A patch that mixes charged and greasy side chains poses an awkward chemical problem: a binder has to cover the hydrophobic parts without stripping water from charges it cannot pair. The target here is a putative endonuclease, and its site spreads that mixture of lysine, arginine, glutamate, leucine and aromatic rings over helices, strands and loops. All structures and binding effects below are computed, not measured, and may be mistaken.

The target sequence is: MDKNKEEREVIKNNKTDDLHYIYMVECSDGSLYTGYTTDVERRLEEHNAGQGAKYTRGRIPVKLRHQESFKNRSQAQKREYEIKQLPRRKKEELID

The starting binder is a nanobody (VHH): EVQLVESGGGVVQPGGSLRLSCAASGFTFDIFTMSWVRQAPGKGPEWVSSIFGVSGTQLYADSVKGRFTISRDNSKNTLYLQMNSLRPEDTALYYCAKEPIFLPSKAYSSQGTLVTVSS

Backbone model:
């Protein structure tokens, strides 16, 4: 039977707690930054406390605009690399 | 509006093959990771396979490695799943999805296509 159309959810305390994520944030200057983490909420807090990536430290606060989950780190990092190679216009289409 | 339409399901004997298709519209298909997810009767959703948009990197669940092949044709906005050496436990409703989805409670936006593997 058909399944409902629904928005994507992130379930932090699910029994699949060894998932790996890529995320994309919009920085305070409007630029986009893509990264990897095992805990998106914690990583955003690190960025916004000035303890994130060098790129984002001068560009806080950051806002989460896209994320994807993967079974292992290698899979997530391959996708992270792929997204980082996209021109800005293409990255913006992931935010929809 | 985003639309995903699956086809190619059917009834097949164990050891048989099927090729599923997913026609996509309403979004920039070529940059999204696309996935196949299946749901067997009485069970929750199980991720089957994913393929990256740009690089074409293919990912598989252990239960289907070596038997299933995911592919895409970005010029036709179409995702495929070639399923070989089918087993009764592959019986399920198969959905395509935009992006990998591992969340058990996440609902899918499409009808799916039914694959039944029985003697």

Numbering runs sequentially along each chain, with no antibody scheme. Each step makes replacements in the working design, meaning the best binder so far, and is judged against it.

The first variant, Ile31Val with Ser55Asp, is predicted to bind more tightly than the starting nanobody. Valine is one carbon smaller but keeps the backbone hydrogen bond to target Arg79 and the contacts with target Lys90, Glu93 and Leu94. Asp55 keeps a backbone bond to target Glu82, but trades serine's other hydrogen bond for packing against that like charge. These contacts don't readily explain the gain. Both replacements are carried forward.

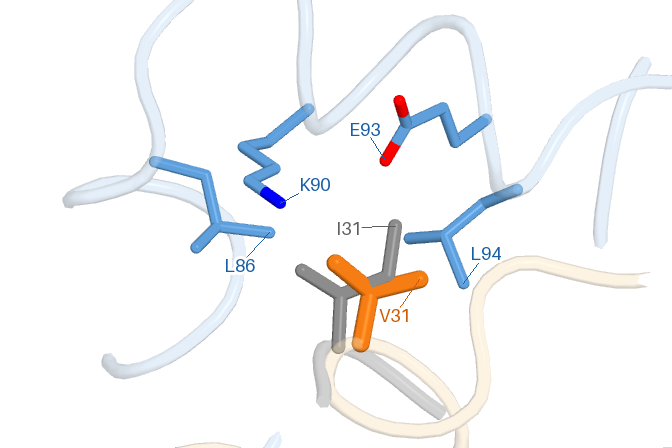
Ile31Val, with the old side chain gray, the new one orange, and target Leu86, Lys90, Glu93 and Leu94 blue. Throughout, dashed lines are the polar contacts of just the one model drawn; the text follows the consensus of the predictions, so the two can differ.

With Phe52Gly, Phe102His and Pro104His in place, the binder is predicted to underperform the working design badly. The model cannot place it reliably, so only the old contacts are informative. Binder Phe52 lies against target Phe70, Lys78, Arg79 and Glu82, while Phe102 meets target Ser69 and Pro104 meets target Ile11. Deleting the ring at 52 plausibly costs much, though either histidine could contribute.

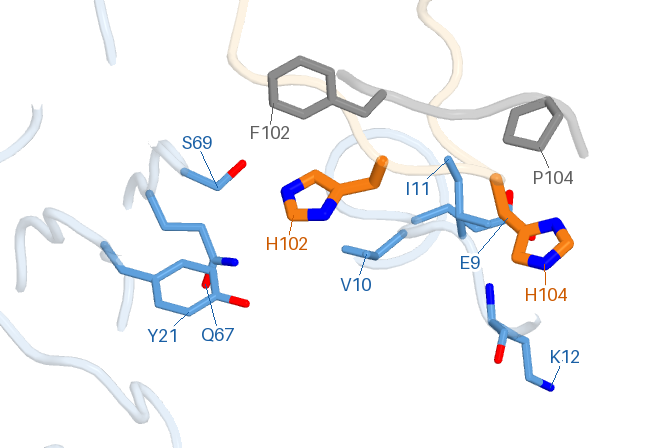
Phe102His and Pro104His laid onto the earlier pose, near target Ile11, Tyr21 and Ser69.

The form with Thr28Asn, Phe52Gln and Leu103Asn is expected to grip far less tightly. Again no trustworthy pose emerges. In the working design, Thr28 rests on target Glu93 and Leu103 only grazes the target loop from Glu9 to Ile11. Phe52 has the most contact to lose, so swapping its ring for a polar amide is the likeliest cause.

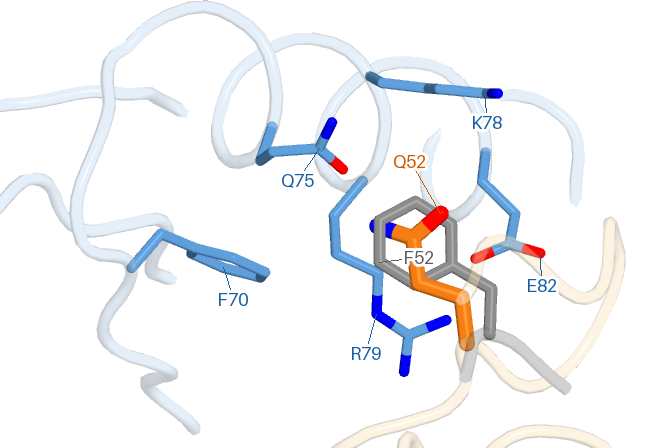
Phe52Gln among target Phe70, Lys78, Arg79 and Glu82.

Carrying Pro100Met, Ile101Pro and Ser105Lys, the modelled complex appears more stable than that of the working design. The pose shifts, and all three positions go from little or no contact to real engagement. Met100 lies on target Ser69 and Phe70, Pro101 meets target Ile11 through packing and a backbone-to-backbone hydrogen bond, and Lys105 forms a salt bridge with target Asp96. Binder Phe102 also reaches target Lys71. Moving the proline may reshape the loop, but the credit cannot be divided. All three join the working design.

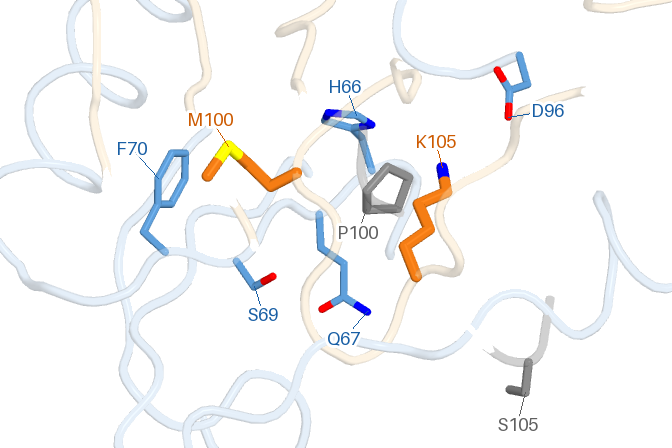
Ser105Lys and Pro100Met near target Ser69, Phe70 and Asp96, with the old binder laid onto the new pose.

Grafting Thr33Leu and Phe102Met onto the working design greatly improves its predicted grip. Position 33 gives up a hydrogen bond to target Arg79 and instead presses on target Phe70, which binder Phe52 now leaves. Met102 loses a backbone bond to target Ser69, but adds target Leu19 and Phe70 to its existing packing. Better hydrophobic cover for that ring probably outweighs the lost bonds. Both replacements stay.

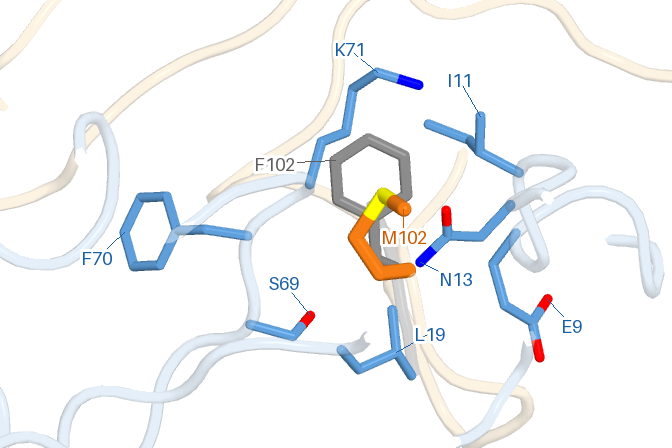
Phe102Met beside target Ile11, Leu19, Ser69, Phe70 and Lys71.

The variant with Gly53Ala, Met102Leu and Lys106Gly is computed to bind more tightly than the working design. Ala53 gains a backbone hydrogen bond to target Glu82. Nearby, binder Asp55 loses its bond to that glutamate and forms a salt bridge with target Lys78, to which binder Thr57 now hydrogen-bonds as well. Leu102 keeps methionine's partners except target Ile11, and position 106 remains marginal. The rearranged polar contacts may explain the gain, and all three replacements are kept.

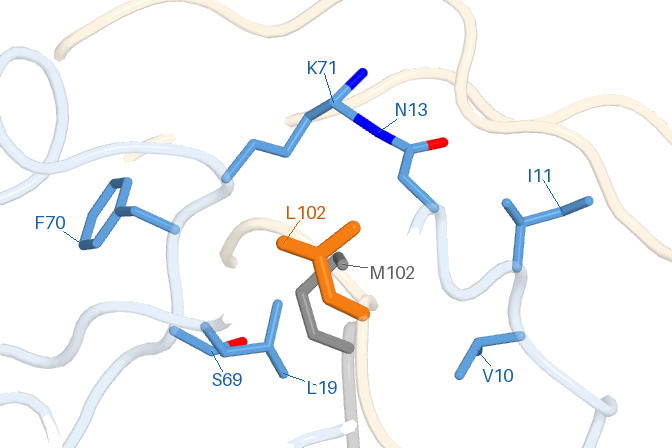
Met102Leu with target Ile11, Leu19, Ser69, Phe70 and Lys71.

With Lys105Arg, Gly106Gln and Tyr108Lys in place, the binder roughly matches the working design in the prediction. None of these positions does more than brush the target before or after, and even Lys105 no longer holds its earlier salt bridge in the working design. They presumably face mostly solvent, where long polar side chains cost little. The working design stays as it is.

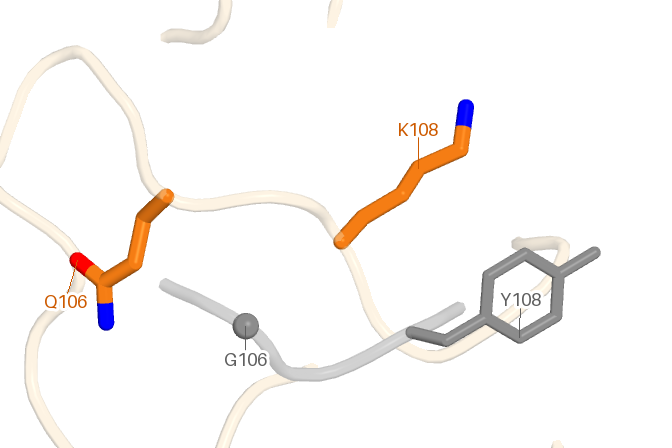
Tyr108Lys and Gly106Gln, with the old binder laid onto the new pose and no target residue near enough to draw.

The Asp55Lys and Met100Phe form is predicted to grip less tightly. Lysine might seem a natural partner for target Glu82, yet it hardly reaches it, and the salt bridge to target Lys78 disappears along with binder Thr57's hold there. Phe100 meets target Phe70 and Lys71 just as methionine does. That points toward the charge reversal, although the stiffer ring may share the blame.

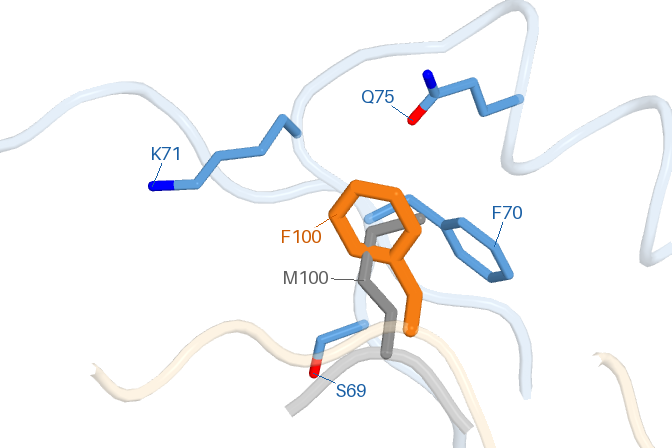
Met100Phe next to target Ser69, Phe70, Lys71 and Gln75.

Carrying Val54Lys, Asp55Tyr and Tyr108Lys, the complex appears less stable in the model. Lys54 preserves valine's contacts with target Glu82, and position 108 stays out of contact. Tyr55 finds target Tyr81 and a backbone bond to Glu82, but forfeits the salt bridge to target Lys78, while binder Met100 slips off target Lys71. The new aromatic contact apparently does not repay those losses.

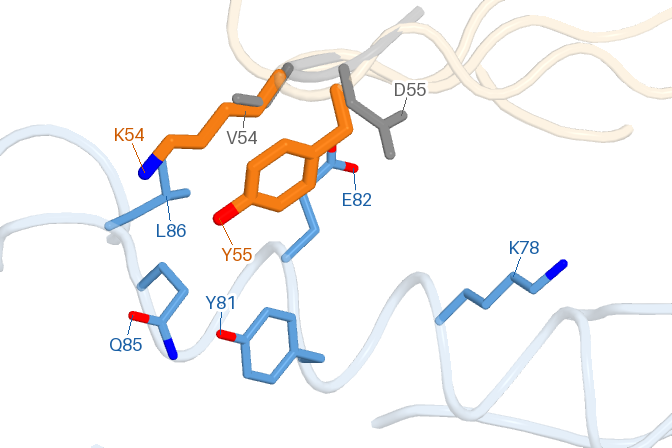
Asp55Tyr and Val54Lys near target Lys78, Tyr81 and Glu82.

Grafting Phe32Tyr and Met100Pro onto the working design sharply loosens its predicted grip. The pose shifts, though Tyr32 still sits against target Leu94. Pro100 merely skims target Ser69, where methionine covers target Phe70 and Lys71. Proline probably lacks the reach, and placing it directly before binder Pro101 may also constrain the loop unfavorably.

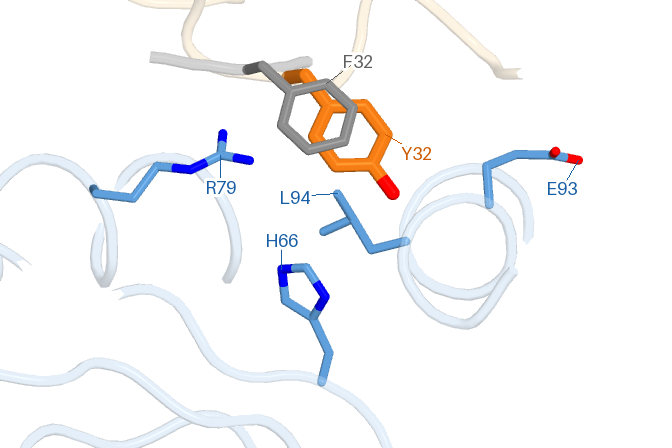
Phe32Tyr with target His66, Arg79, Glu93 and Leu94.

The Val31Gln and Phe52His variant is expected to bind far less tightly than the working design. Its placement is too uncertain to read new contacts. Val31 normally nestles against target Lys90, Glu93 and Leu94, and Phe52 against target Lys78, Arg79 and Glu82. Such charged residues have hydrocarbon stems, which may suit nonpolar partners better than glutamine or histidine.

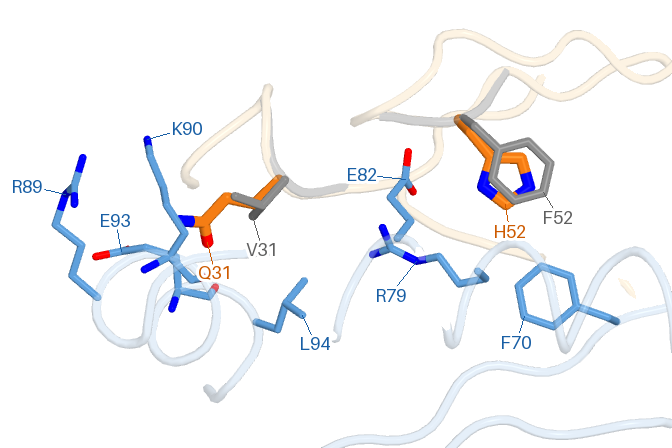
Phe52His and Val31Gln laid onto the earlier pose, near target Arg79, Glu82, Lys90 and Leu94.

With Leu33Asn, Leu102Phe and Gly106Arg in place, the binder is predicted to fall far short of the working design. Asn33 makes only glancing contact with target Phe70, and binder residues 52 to 54 lose contacts with target Glu82. Phe102 retains leucine's partners and adds target Ile11, while Arg106 finds none. The polar residue at 33 is therefore the main suspect, though the step does not isolate it.

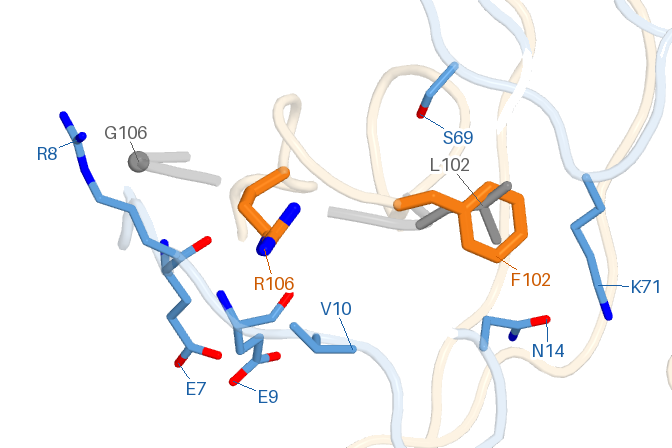
Leu102Phe and Gly106Arg with target Glu7, Val10, Ser69 and Lys71.

The Phe52Asn and Tyr108Asn form grips less tightly in the calculation. Asn52 still touches target Arg79 and Glu82, and hydrogen-bonds to the backbone of target Lys78. However, the pose shifts, and binder Asp55 and Thr57 lose their polar links to that lysine. Since position 108 has no lasting contact either way, this suggests that the ring at 52 helps hold its neighbors in register.

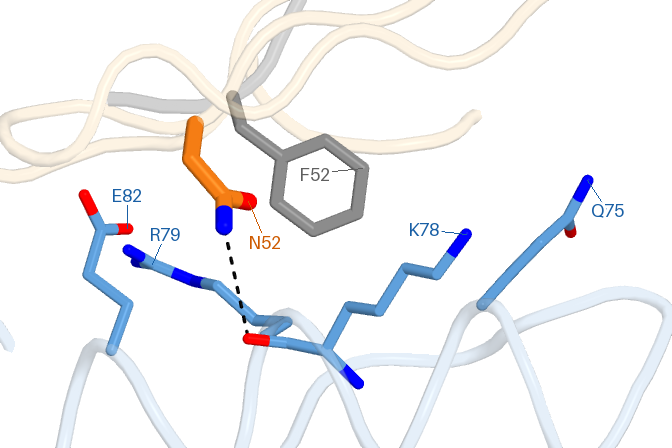
Phe52Asn beside target Gln75, Lys78, Arg79 and Glu82.

Carrying Leu33Tyr and Leu103Gly, the modelled complex appears much less stable. Tyr33 still contacts target Phe70. Leu103, once peripheral, lies against target Leu19, Tyr21 and Ser69 in the working design, and glycine leaves only a faint touch on target Val10. Uncovering that patch and loosening the loop probably both hurt, and tyrosine's bulk may too.

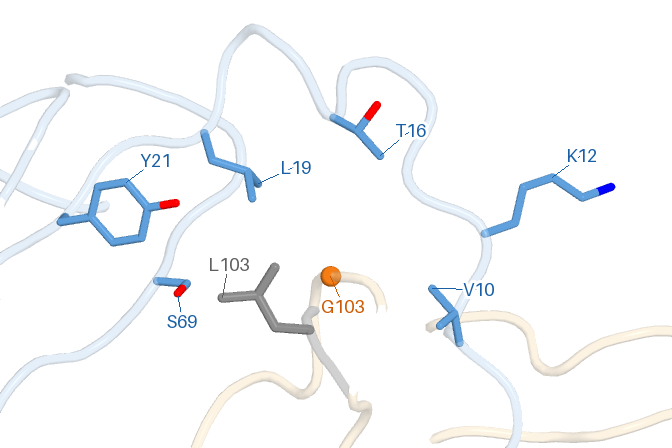
Leu103Gly near target Val10, Leu19, Tyr21 and Ser69.

Grafting Thr28Lys, Phe52Trp and Leu103Met onto the working design greatly weakens its expected grip. Lys28 stays against target Glu93 but loses the hydrogen bond and gains no salt bridge. The larger Trp52 meets target Gln75 and Lys78, leaving Arg79 and Glu82. Met103 holds no consistent contact, and binder Leu102 loses target Leu19. Any of the three could be costly.

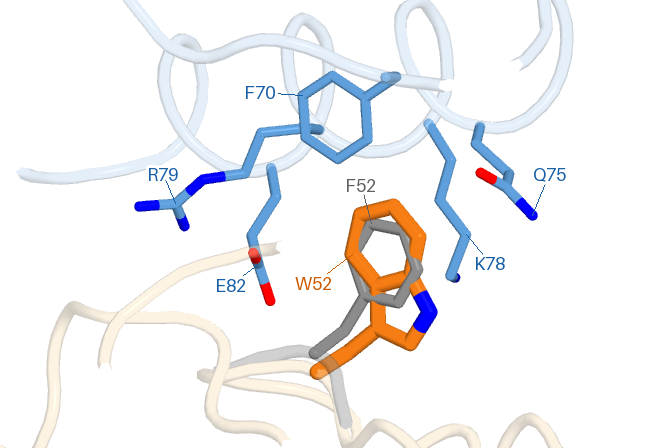
Phe52Trp among target Gln75, Lys78, Arg79 and Glu82.

The Val54Leu and Leu102Ile variant is predicted to bind about as tightly as the working design. Leu54 keeps the backbone bond and packing with target Glu82 and adds target Leu86, while binder Val31 loses touch with target Glu93. Ile102 covers the same target residues as leucine. Both positions seem to tolerate a similar aliphatic side chain, but the replacements are not adopted.

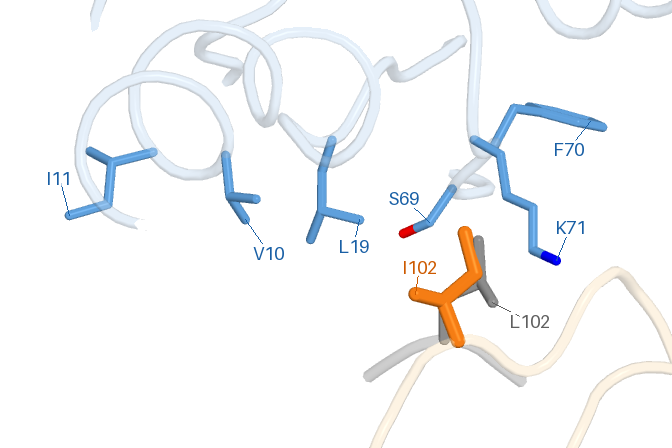
Leu102Ile with target Leu19, Ser69, Phe70 and Lys71.

With Asp55Thr and Pro101Asn in place, the binder is computed to underperform the working design by a wide margin. The pose shifts and new hydrogen bonds appear, from Thr55 to target Glu82 and from Asn101 to target Asp18 and Ser69. Yet binder positions 55 and 57 both release target Lys78. Pro101 itself scarcely contacts the target in the working design, so its value may lie in shaping the loop.

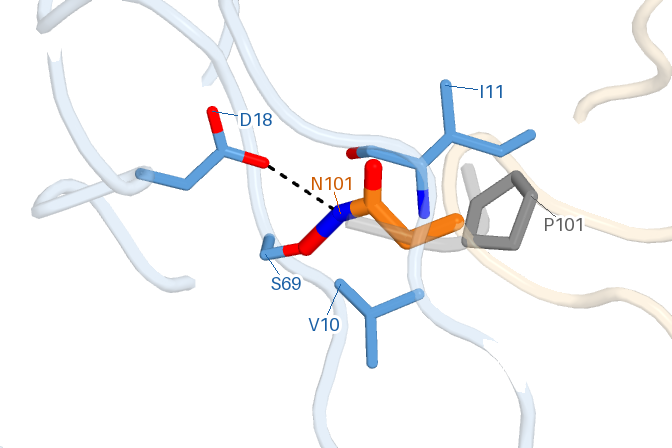
Pro101Asn near target Val10, Ile11, Asp18 and Ser69.

The Asp30Tyr and Leu103Met form is predicted to grip much less tightly. It adopts a different pose. Tyr30 finds nothing to replace aspartate's salt bridge with target Lys90, and Met103 meets target Gln67 instead of Leu19, Tyr21 and Ser69. Either loss could drive the result, but methionine once more fails to reproduce the branched leucine's contacts.

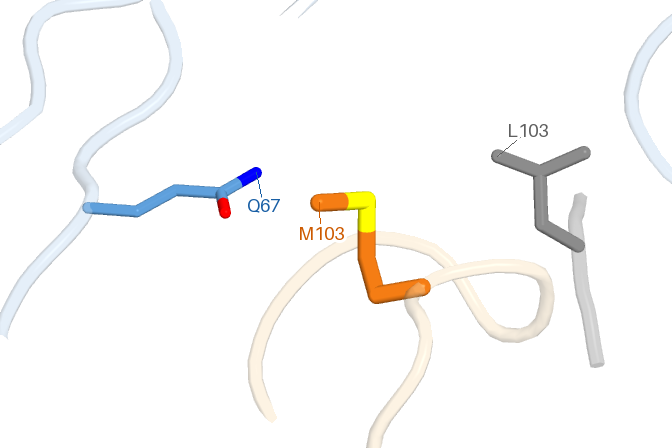
Leu103Met and target Gln67, with the old binder laid onto the new pose.

Carrying Phe52Arg and Pro104Tyr, the complex appears far less stable in the prediction, which settles on no dependable arrangement. Arginine would bring a positive charge to where Phe52 lies against target Lys78 and Arg79, so repulsion is a reasonable guess. Pro104 only brushes target Val10, although replacing it could alter the loop.

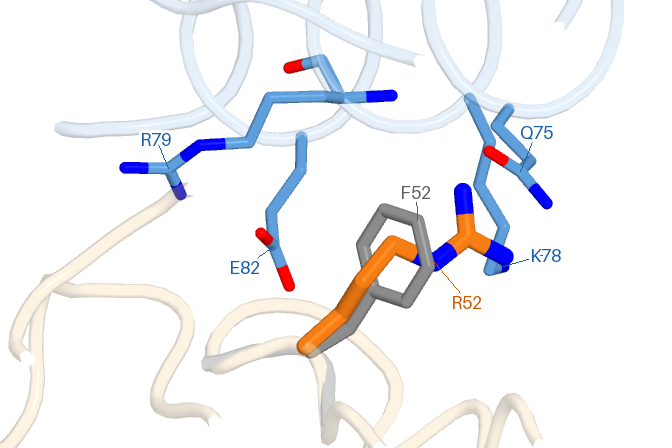
Phe52Arg laid onto the earlier pose, beside target Gln75, Lys78, Arg79 and Glu82.

The best design overall is the one from the sixth step. It carries Ile31Val, Thr33Leu, Gly53Ala, Ser55Asp, Pro100Met, Ile101Pro, Phe102Leu, Ser105Lys and Lys106Gly. It is predicted to bind far better than the start, and its interface is modelled with confidence.

Its sequence is: EVQLVESGGGVVQPGGSLRLSCAASGFTFDVFLMSWVRQAPGKGPEWVSSIFAVDGTQLYADSVKGRFTISRDNSKNTLYLQMNSLRPEDTALYYCAKEMPLLPKGAYSSQGTLVTVSS

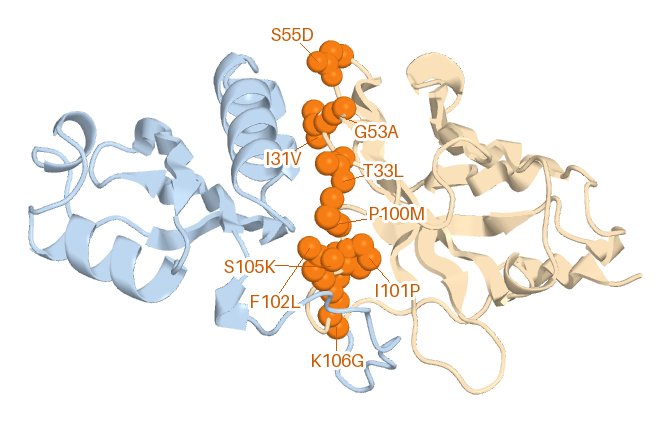
The whole final complex, with the target pale blue, the binder pale orange, and side chains that differ from the start as orange spheres.

Because every step combines replacements, the preferences of single positions are inferences. The predictions favor hydrophobic cover around target Phe70, Leu19 and Tyr21, supplied by binder Leu33, Met100, leucine or isoleucine at 102, and Leu103, with Pro101 probably setting the loop's shape. Against the target helix bearing Lys78, Arg79 and Glu82, they favor phenylalanine at binder position 52, backbone hydrogen bonds from 53 and 54, and Asp55 and Thr57 pairing with the lysine, even with a like charge close to the aspartate. Around target Lys90, Glu93 and Leu94, the favored binder offers a hydrogen bond from Thr28, a negative charge at 30, and nonpolar Val31 and Phe32.

The predictions argue against replacing binder Phe52, since every variant with a smaller, larger, polar or charged residue there fares worse. They also disfavor designs that give up leucine at 33 or 103, put proline back at 100, or trade the salt bridge to target Lys78 for other contacts. Binder positions 105, 106 and 108 look tolerant, but show no predicted benefit from the longer or more positive side chains tried together there.